Residue replacements in a nanobody against a Lewinellaceae DUF4783 protein

The target was a DUF4783 domain-containing protein from Lewinellaceae.

Target sequence: MKLMLFIYMALLGPLFPAADQAPVALDDVCRAIGGGDIDQLVAAMDAEVELSILDEEDVYSREEAKQALNGFFAKFSPTSFGKVHQGASKSDDAEYCIGTLSTKNGSFRVYVYVAKKNNGVVLQELRFDRG

Starting nanobody, numbered sequentially along the chain: DVQLVESGGGLVQPGGSLRLSCAASGFTSSINAMGWFRQAPGKEREFIGAILVRRGITFYAVSEKGRFTISRDNSKNTLYLQMNSLRPEDTAVYYCAASGWSVNSNEAFDYWGQGTLVTVSS

Predicted starting complex, target first:
Amino acid sequence: MKLMLFIYMALLGPLFPAADQAPVALDDVCRAIGGGDIDQLVAAMDAEVELSILDEEDVYSREEAKQALNGFFAKFSPTSFGKVHQGASKSDDAEYCIGTLSTKNGSFRVYVYVAKKNNGVVLQELRFDRG
Amino acid sequence: DVQLVESGGGLVQPGGSLRLSCAASGFTSSINAMGWFRQAPGKEREFIGAILVRRGITFYAVSEKGRFTISRDNSKNTLYLQMNSLRPEDTAVYYCAASGWSVNSNEAFDYWGQGTLVTVSS
């Protein structure tokens, strides 16, 4: 009998998504900004995040960023966020967008930078400039 | 106030390369991002890519396929666009743009240069 070559790689596809495959995407971060969802923003952050709020800029821990955002959104309650531009890095390891945050007390230019990690994004920079 | 001046446009054959420059002057500490756009005759302005000035990281339009490279000379406040493997459809006026603090518009980029013409023709 001739040589028999068998490929028994009947791999079961994922029966259910792994936790790493339910990603935070750039659009999710933008939605959280528009809804004032600080808990979701903090959950998306890297261990440290570059945060700039109206000329006050620093590298914050998640907890420090949470406190700063609480103060900002208390004064400027978000009503919506609209993306104006977005792009991805050449190596496809980062994304950014520029948008407008509408609040009850004014509008702001927002810059969002995320890095791609583990099939999701991690928020690394967030900037709110006067509109 | 920020002023942007592009240079380096011209006529180039298909398959050729060209490097555009954009010199920024004025209140450049207010700039958060600089980018390149182009507008072909009869078409809407198209985003090519941008650099986040503070991080120095470049970003490109989702449709961009790697023929163009954006870089910046920090010491001279000069943005570059290196264009390789040029095609006739790359013929356009190329604009440098900057995004900063003081904006009274719905536009992400507030400061614009006059543009530099790139013509790709055999």
């Amino acid at each position: 009998m001739k040589l028999m070559l068998f490929i028994y790689m009947a791999l079961l596809g994922p029966l259910f998504p792994a936790a790493d495959q339910a990603p935070v995407a750039l659009d999710d971060v933008c939605r959280a900004i528009g809804g004032g969802d600080i808990d979701q923003l903090v959950a998306a952050m890297d261990a440290e995040v570059e945060l700039s709020i109206l000329d006050e800029e620093d590298v914050y821990s998640r907890e420090e960023a949470k406190q700063a955002l609480n103060g900002f959104f208390a004064k400027f309650s978000p009503t919506s966020f609209g993306k104006v531009h977005q792009g991805a890095s050449k190596s496809d390891d980062a994304e950014y967008c520029i948008g407008t945050l509408s609040t009850k007390n004014g509008s702001f230019r927002v810059y969002v930078y995320v890095a791609k990690k583990n099939n999701g994004v991690v928020l690394q920079e967030l900037r709110f400039d006067r509109g | 106030d920020v002023q942007l001046v592009e240079s380096g446009g011209g006529l180039v054959q298909p398959g050729g390369s060209l490097r555009l420059s954009c010199a920024a002057s004025g209140f450049t500490s207010s700039i958060n991002a600089m980018g390149w756009f182009r507008q072909a005759p009869g078409k809407e302005r198209e985003f090519i890519g941008a650099i986040l000035v503070r991080r120095g990281i470049t970003f490109y339009a989702v449709s961009e396929k790697g023929r163009f490279t954006i870089s910046r000379d920090n010491s001279k406040n000069t943005l570059y666009l290196q264009m390789n493997s040029l095609r006739p459809e790359d013929t356009a006026v190329y604009y440098c743009a900057a995004s900063g603090w003081s904006v009274n518009s719905n536009e992400a980029f507030d400061y614009w240069g006059q543009g530099t013409l790139v013509t790709v023709s055999s």

All structures and effects described here were computed, and none was measured by experiment.

Step 1. The binder's CDR3 received threonine in place of Ser99 and tyrosine in place of Trp101. Ser99 had hydrogen-bonded to target Arg109 and Tyr111, while Trp101 had only grazed target Asp55, Asp129 and Arg130. The pair was predicted to improve binding, and the variant became the reference, the best design so far and the basis for further replacements. Thr99 kept the bond and packing with target Tyr111, and Tyr101 settled against target Asp129 and Gly131, although target Arg109 lost its links to binder positions 99 and 110. The smaller ring may have fitted better, but neither replacement was tested alone.

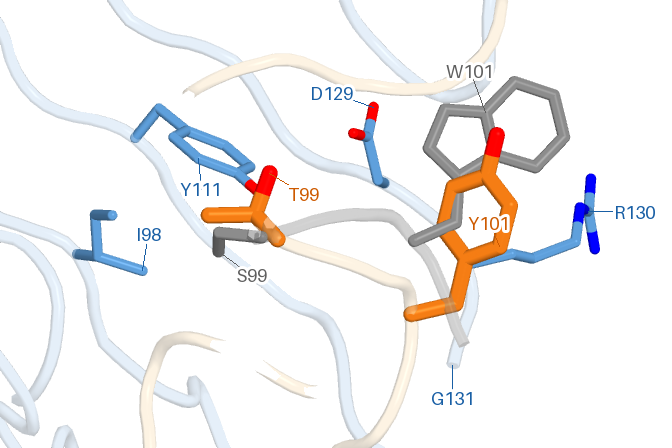
Threonine in place of Ser99 and tyrosine in place of Trp101 near target Tyr111, Asp129 and Gly131, with old side chains in gray overlaid on the new pose, new ones in orange and target residues in blue. In every panel, a dashed line is a polar contact in that particular model; a bond that most other predictions lack is treated as absent in the text.

Step 2. Threonine was put in place of Ile57 in CDR2, with tryptophan in place of Tyr101 and aspartate in place of Phe109 in CDR3. On the target, Ile57 had touched Tyr113, Tyr101 had touched Asp129 and Gly131, and Phe109 had touched His85. The computed verdict was strongly destabilizing for binding, and the reference stood. The variant could not be placed reliably on the target. Loss of hydrophobic packing was a plausible cause, though no single replacement could be blamed.

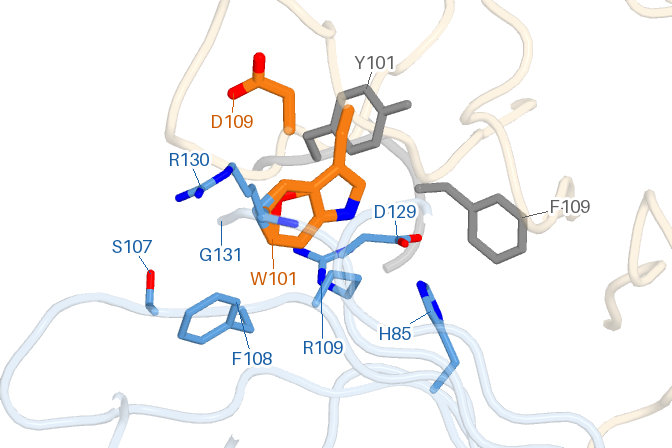
Tryptophan in place of Tyr101 and aspartate in place of Phe109, with target His85, Arg109, Asp129 and Gly131.

Step 3. Alanine was tried in place of Gly100, a CDR3 residue in marginal contact with target Arg109 and Tyr111. Against the reference, this variant was predicted to be a much weaker binder, and it was dropped. No dependable complex emerged, so contacts could not explain the result. Even an added methyl group can alter how a loop folds among its neighbours, which may have happened here.

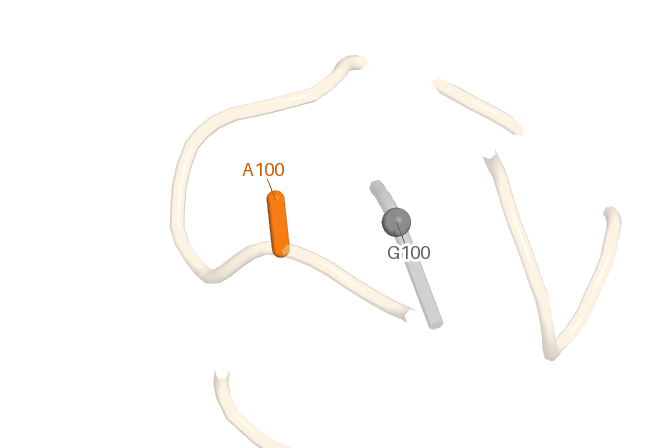
Alanine in place of Gly100, with no target residue near enough to be drawn.

Step 4. CDR1 received leucine in place of Asn32, which had rested on target Tyr111 and hydrogen-bonded to target Asp129. The replacement had essentially no effect on predicted binding and was not kept. Leu32 still met Tyr111 but could not form the hydrogen bond. Binder Thr99 also lost its hold on that tyrosine, while the backbone of binder Gly100 gained a bond to target Arg109. Gains and losses apparently cancelled.

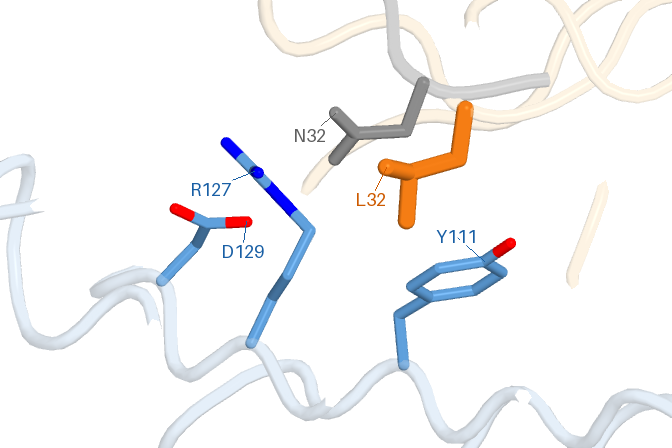
Leucine in place of Asn32, beside target Tyr111, Arg127 and Asp129.

Step 5. This step combined tryptophan in place of Arg55, arginine in place of Tyr101 and glutamine in place of Phe109. Arg55, in CDR2, had formed salt bridges with target Glu50 and Glu125 and lain against target Tyr113. Tyr101 had met target Asp129 and Gly131, and Phe109 target His85. The combination was modelled as strongly destabilizing and was discarded. Its binding geometry was uncertain, but removing the positive partner of the glutamates, along with two aromatic rings in CDR3, could account for the loss.

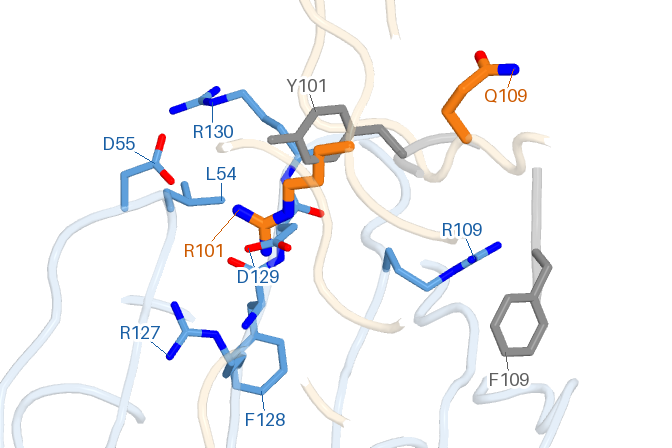
Arginine in place of Tyr101 and glutamine in place of Phe109, overlaid on the earlier pose near target Asp55, Arg109, Arg127 and Asp129.

Step 6. The binder took threonine in place of Ile57, proline in place of Thr58 and glycine in place of Val103. In CDR2, Ile57 had leaned on target Tyr113 and Thr58 had brushed target Ser89 and Lys90. In CDR3, Val103 had covered target Thr100, Ser107 through Arg109, and Gly131. The variant was expected to bind about as well as the reference, which was retained. All three new residues made only glancing contact. Compensation may have come from binder Phe37, Gly100 and Ala108, which newly engaged target His85, Arg109 and Val84, respectively.

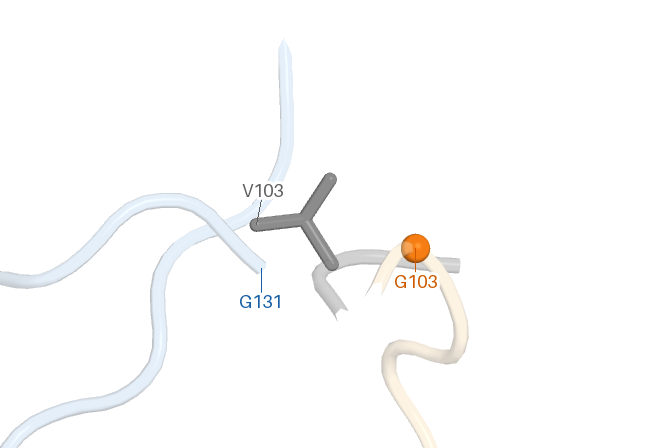
Glycine in place of Val103 near target Gly131, with the old binder overlaid on the new pose.

Step 7. Leucine was introduced in place of both Phe59 and Thr99. Phe59, in CDR2, had spread across target Gly87 through Ser89, Ala94 through Tyr96, and Tyr113, while Thr99 had hydrogen-bonded to target Tyr111. Together the replacements greatly weakened predicted binding and were rejected. No trustworthy arrangement was found. A flat ring probably suited the small residues of these target strands better than a branched chain did, although the loss of the threonine hydroxyl may also have mattered.

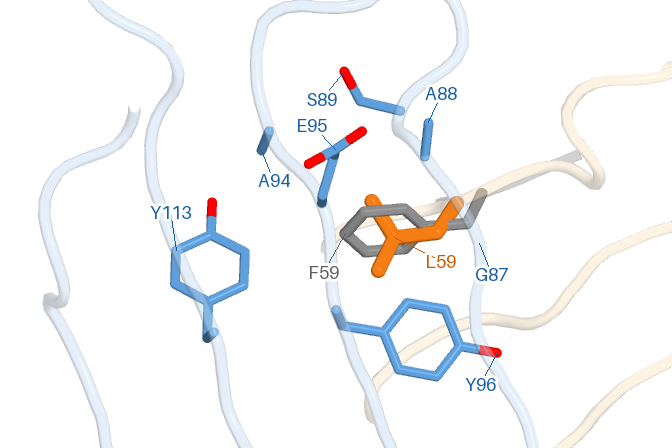
Leucine in place of Phe59, with target Gly87 through Ser89, Ala94 through Tyr96, and Tyr113.

Step 8. The replacements were phenylalanine in place of Leu52, aspartate in place of Phe59 and isoleucine in place of Thr99. Leu52, in CDR2, had contacted target Tyr96 and Tyr113, adjoining the patch under Phe59, and Thr99 had bonded to target Tyr111. The predicted effect was severely destabilizing, so the reference was unchanged. With no reliable structure, crowding at position 52, a buried charge at 59 and a missing hydrogen bond at 99 all remained possible causes.

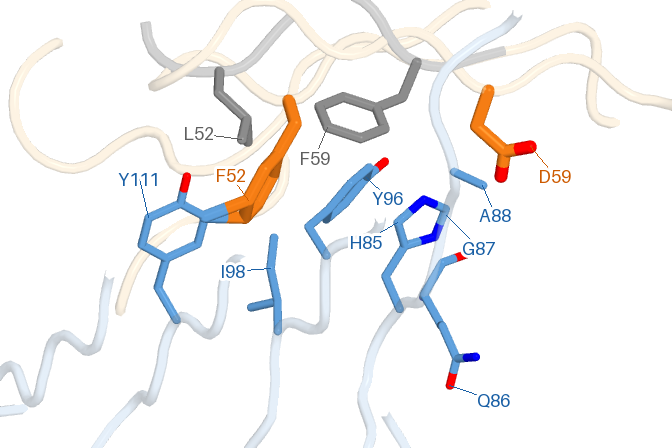
Aspartate in place of Phe59 and phenylalanine in place of Leu52, near target Gly87, Ala88, Tyr96 and Tyr111.

Step 9. Isoleucine alone was put in place of Phe59, whose ring had covered the target strands around Gly87 and Tyr96. Compared with the reference, the variant was predicted to be the weaker binder and was set aside. Its contacts could not be assigned with confidence. Because isoleucine is also hydrophobic, this isolated replacement suggested that the patch required the breadth and flatness of a ring.

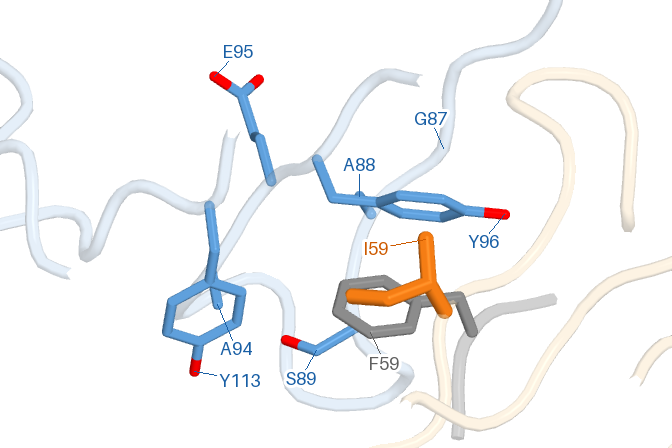
Isoleucine in place of Phe59, with target Gly87, Ala88, Ala94, Tyr96 and Tyr113.

Step 10. Each CDR was altered, with leucine in place of Ala33, arginine in place of Gly56 and alanine in place of Gly100. The first two positions had made no steady target contact, and Gly100 had only skimmed target Arg109 and Tyr111. The combination greatly improved predicted binding and became the reference. The binder shifted, Leu33 packed against target Tyr96, and the Ala100 backbone hydrogen-bonded to target Arg109, while Arg56 found no lasting partner. Binder Leu52 moved from target Tyr96 to Tyr111, binder Tyr101 and Ser102 reached target Arg127 and Asp55, and binder Asn32 lost its packing and hydrogen bond. Since Ala100 alone had fared badly in step 3, its effect seemed to depend on its companions, perhaps because Leu33 supported a pose that accommodated it.

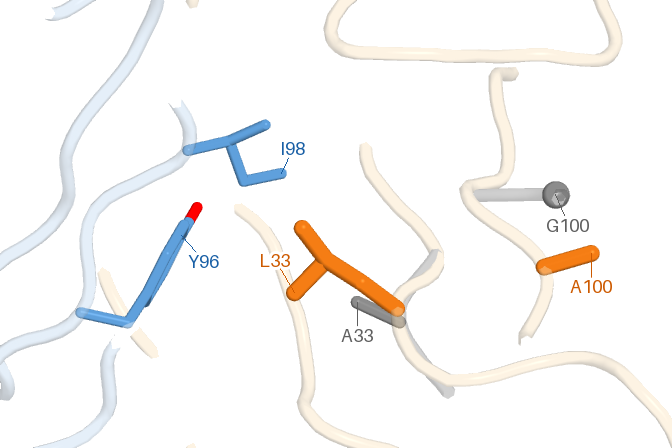
Alanine in place of Gly100 and leucine in place of Ala33 near target Tyr96 and Ile98, with the old binder overlaid on the new pose.

Step 11. Leucine was again put in place of Asn32, which now lay at the fringe of target Tyr111. The computed verdict was stabilizing for binding, and this variant became the reference. Leu32 restored packing against that tyrosine. In step 4 the same replacement had cost a hydrogen bond to target Asp129. That bond was now already gone, so the hydrophobic contact probably came at little cost.

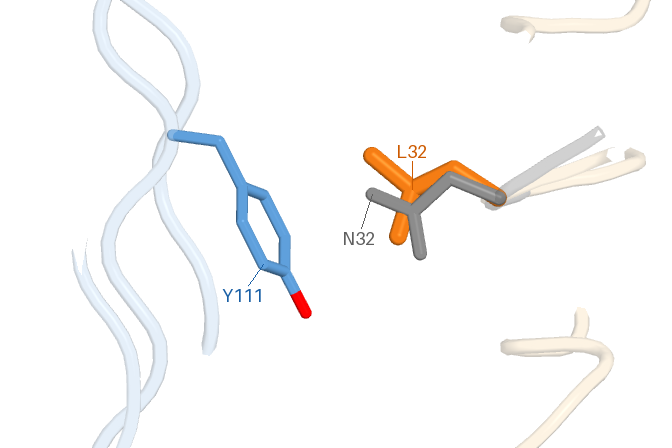
Leucine in place of Asn32, beside target Tyr111.

Step 12. Isoleucine went in place of Leu32 and lysine in place of Arg55. Leu32 had rested on target Tyr111, and Arg55 had engaged target Glu50, Glu125 and Tyr113. The variant was expected to bind more weakly than the reference and was not adopted. Both new residues preserved those contacts, but in CDR3 Val103 lost its backbone bond to target Arg109, and Asn104 and Ser105 released target Arg130. Small changes in shape may therefore have disturbed the seating of another loop.

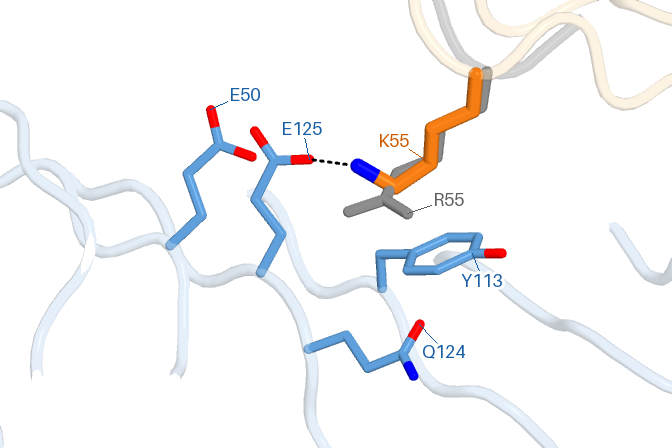
Lysine in place of Arg55, with target Glu50, Tyr113, Gln124 and Glu125.

Step 13. Valine was tested in place of Leu33, the CDR1 residue lying against target Tyr96. It sharply weakened predicted binding, so leucine stayed. Val33 scarcely reached target Tyr96 or Tyr111, and although binder Leu52 regained contact with Tyr96, binder Asn104 parted from target Arg130. The longer reach of leucine appeared important, supporting a role for it in step 10.

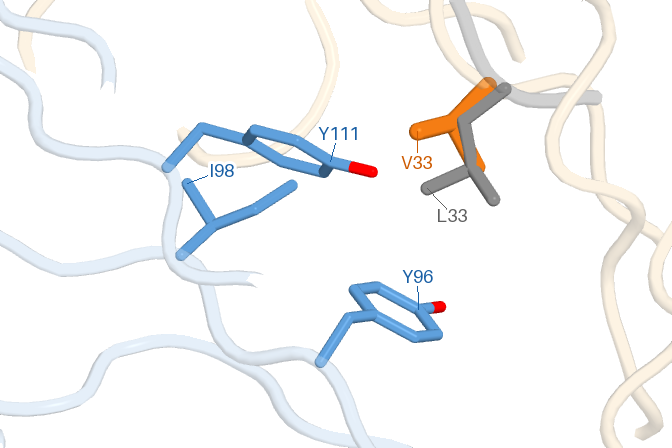
Valine in place of Leu33, near target Tyr96, Ile98 and Tyr111.

Step 14. CDR3 received glycine in place of Ser102, which had hydrogen-bonded to target Asp55. The replacement was modelled as neutral for binding, and the reference kept its serine. Gly102 made only faint contact with target Asp55 and Asp129. The lost bond was probably worth little, as is common where water can satisfy the same polar groups.

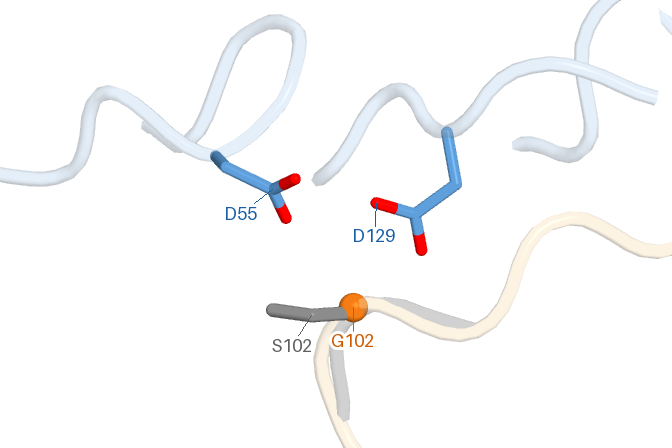
Glycine in place of Ser102, near target Asp55 and Asp129.

Step 15. This step put valine in place of Leu32, serine in place of Arg55 and valine in place of Ala108. On the target, Leu32 had met Tyr111, Arg55 had met Glu50, Glu125 and Tyr113, and Ala108 of CDR3 had nestled against Val84, His85 and Ile98. The variant was predicted to bind far more weakly than the reference and was abandoned. No convincing complex was obtained. Serine could not maintain the salt bridges, and valine may have been too short at position 32 or too bulky at 108, but these effects could not be separated.

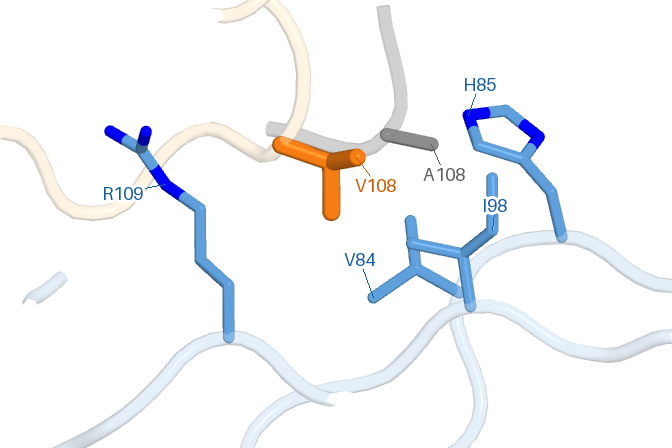
Valine in place of Ala108, with target Val84, His85, Ile98 and Arg109.

Step 16. CDR2 received tyrosine in place of Arg54 and leucine in place of Phe59. Arg54 had paired with target Glu50 and Glu125, despite the nearby positive charge of target Arg127, and Phe59 had covered the target strands around Gly87 and Tyr96. The pair greatly weakened predicted binding and was rejected. The binder moved, neither new residue held a steady contact, and binder Leu33 and Val103 lost target Tyr96 and Arg109, respectively. Removing the charge and the ring together probably left CDR2 poorly anchored.

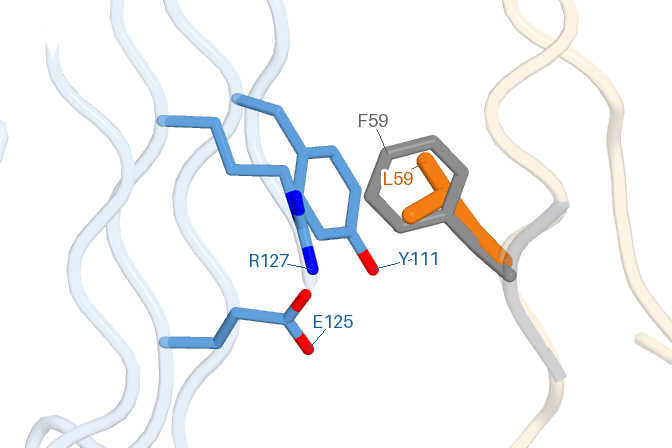
Leucine in place of Phe59, with target Tyr111, Glu125 and Arg127 and the old binder overlaid on the new pose.

The best design overall was the reference from step 11, which had a confidently modelled interface and was predicted to bind far better than the starting nanobody. It carried forward Leu32, Leu33, Arg56, Thr99, Ala100 and Tyr101.

Final sequence: DVQLVESGGGLVQPGGSLRLSCAASGFTSSILLMGWFRQAPGKEREFIGAILVRRRITFYAVSEKGRFTISRDNSKNTLYLQMNSLRPEDTAVYYCAATAYSVNSNEAFDYWGQGTLVTVSS

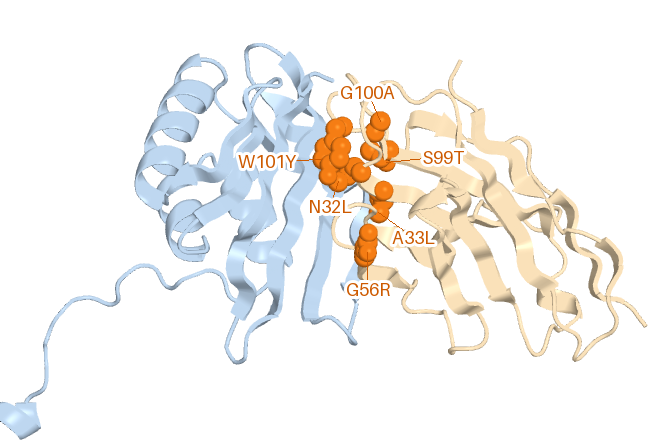
The whole final complex, with the target in pale blue, the binder in pale orange and side chains that differ from the start as orange spheres.

The predictions favored a binder that covered the target's strands with well-fitted hydrophobic side chains. These were an aromatic ring at position 59 over the target patch around Gly87, leucine at 33 on target Tyr96 and, in the shifted pose, leucine at 32 on target Tyr111. Binder Leu52 and Ile57 extended this cover to target Tyr113. The favored designs also kept arginines at 54 and 55 opposite target Glu50 and Glu125, a small residue at 108 and a ring at 109 beside target His85, and a hydroxyl at 99, although these positions were changed only in combinations. CDR3 completed the interface with backbone hydrogen bonds to target Arg109 and Arg130 and a salt bridge from binder Asp110 to target Arg109. The predictions argued against removing the ring at 59 or shortening the leucine at 33 and, less directly, against giving up the positive charges at 54 and 55.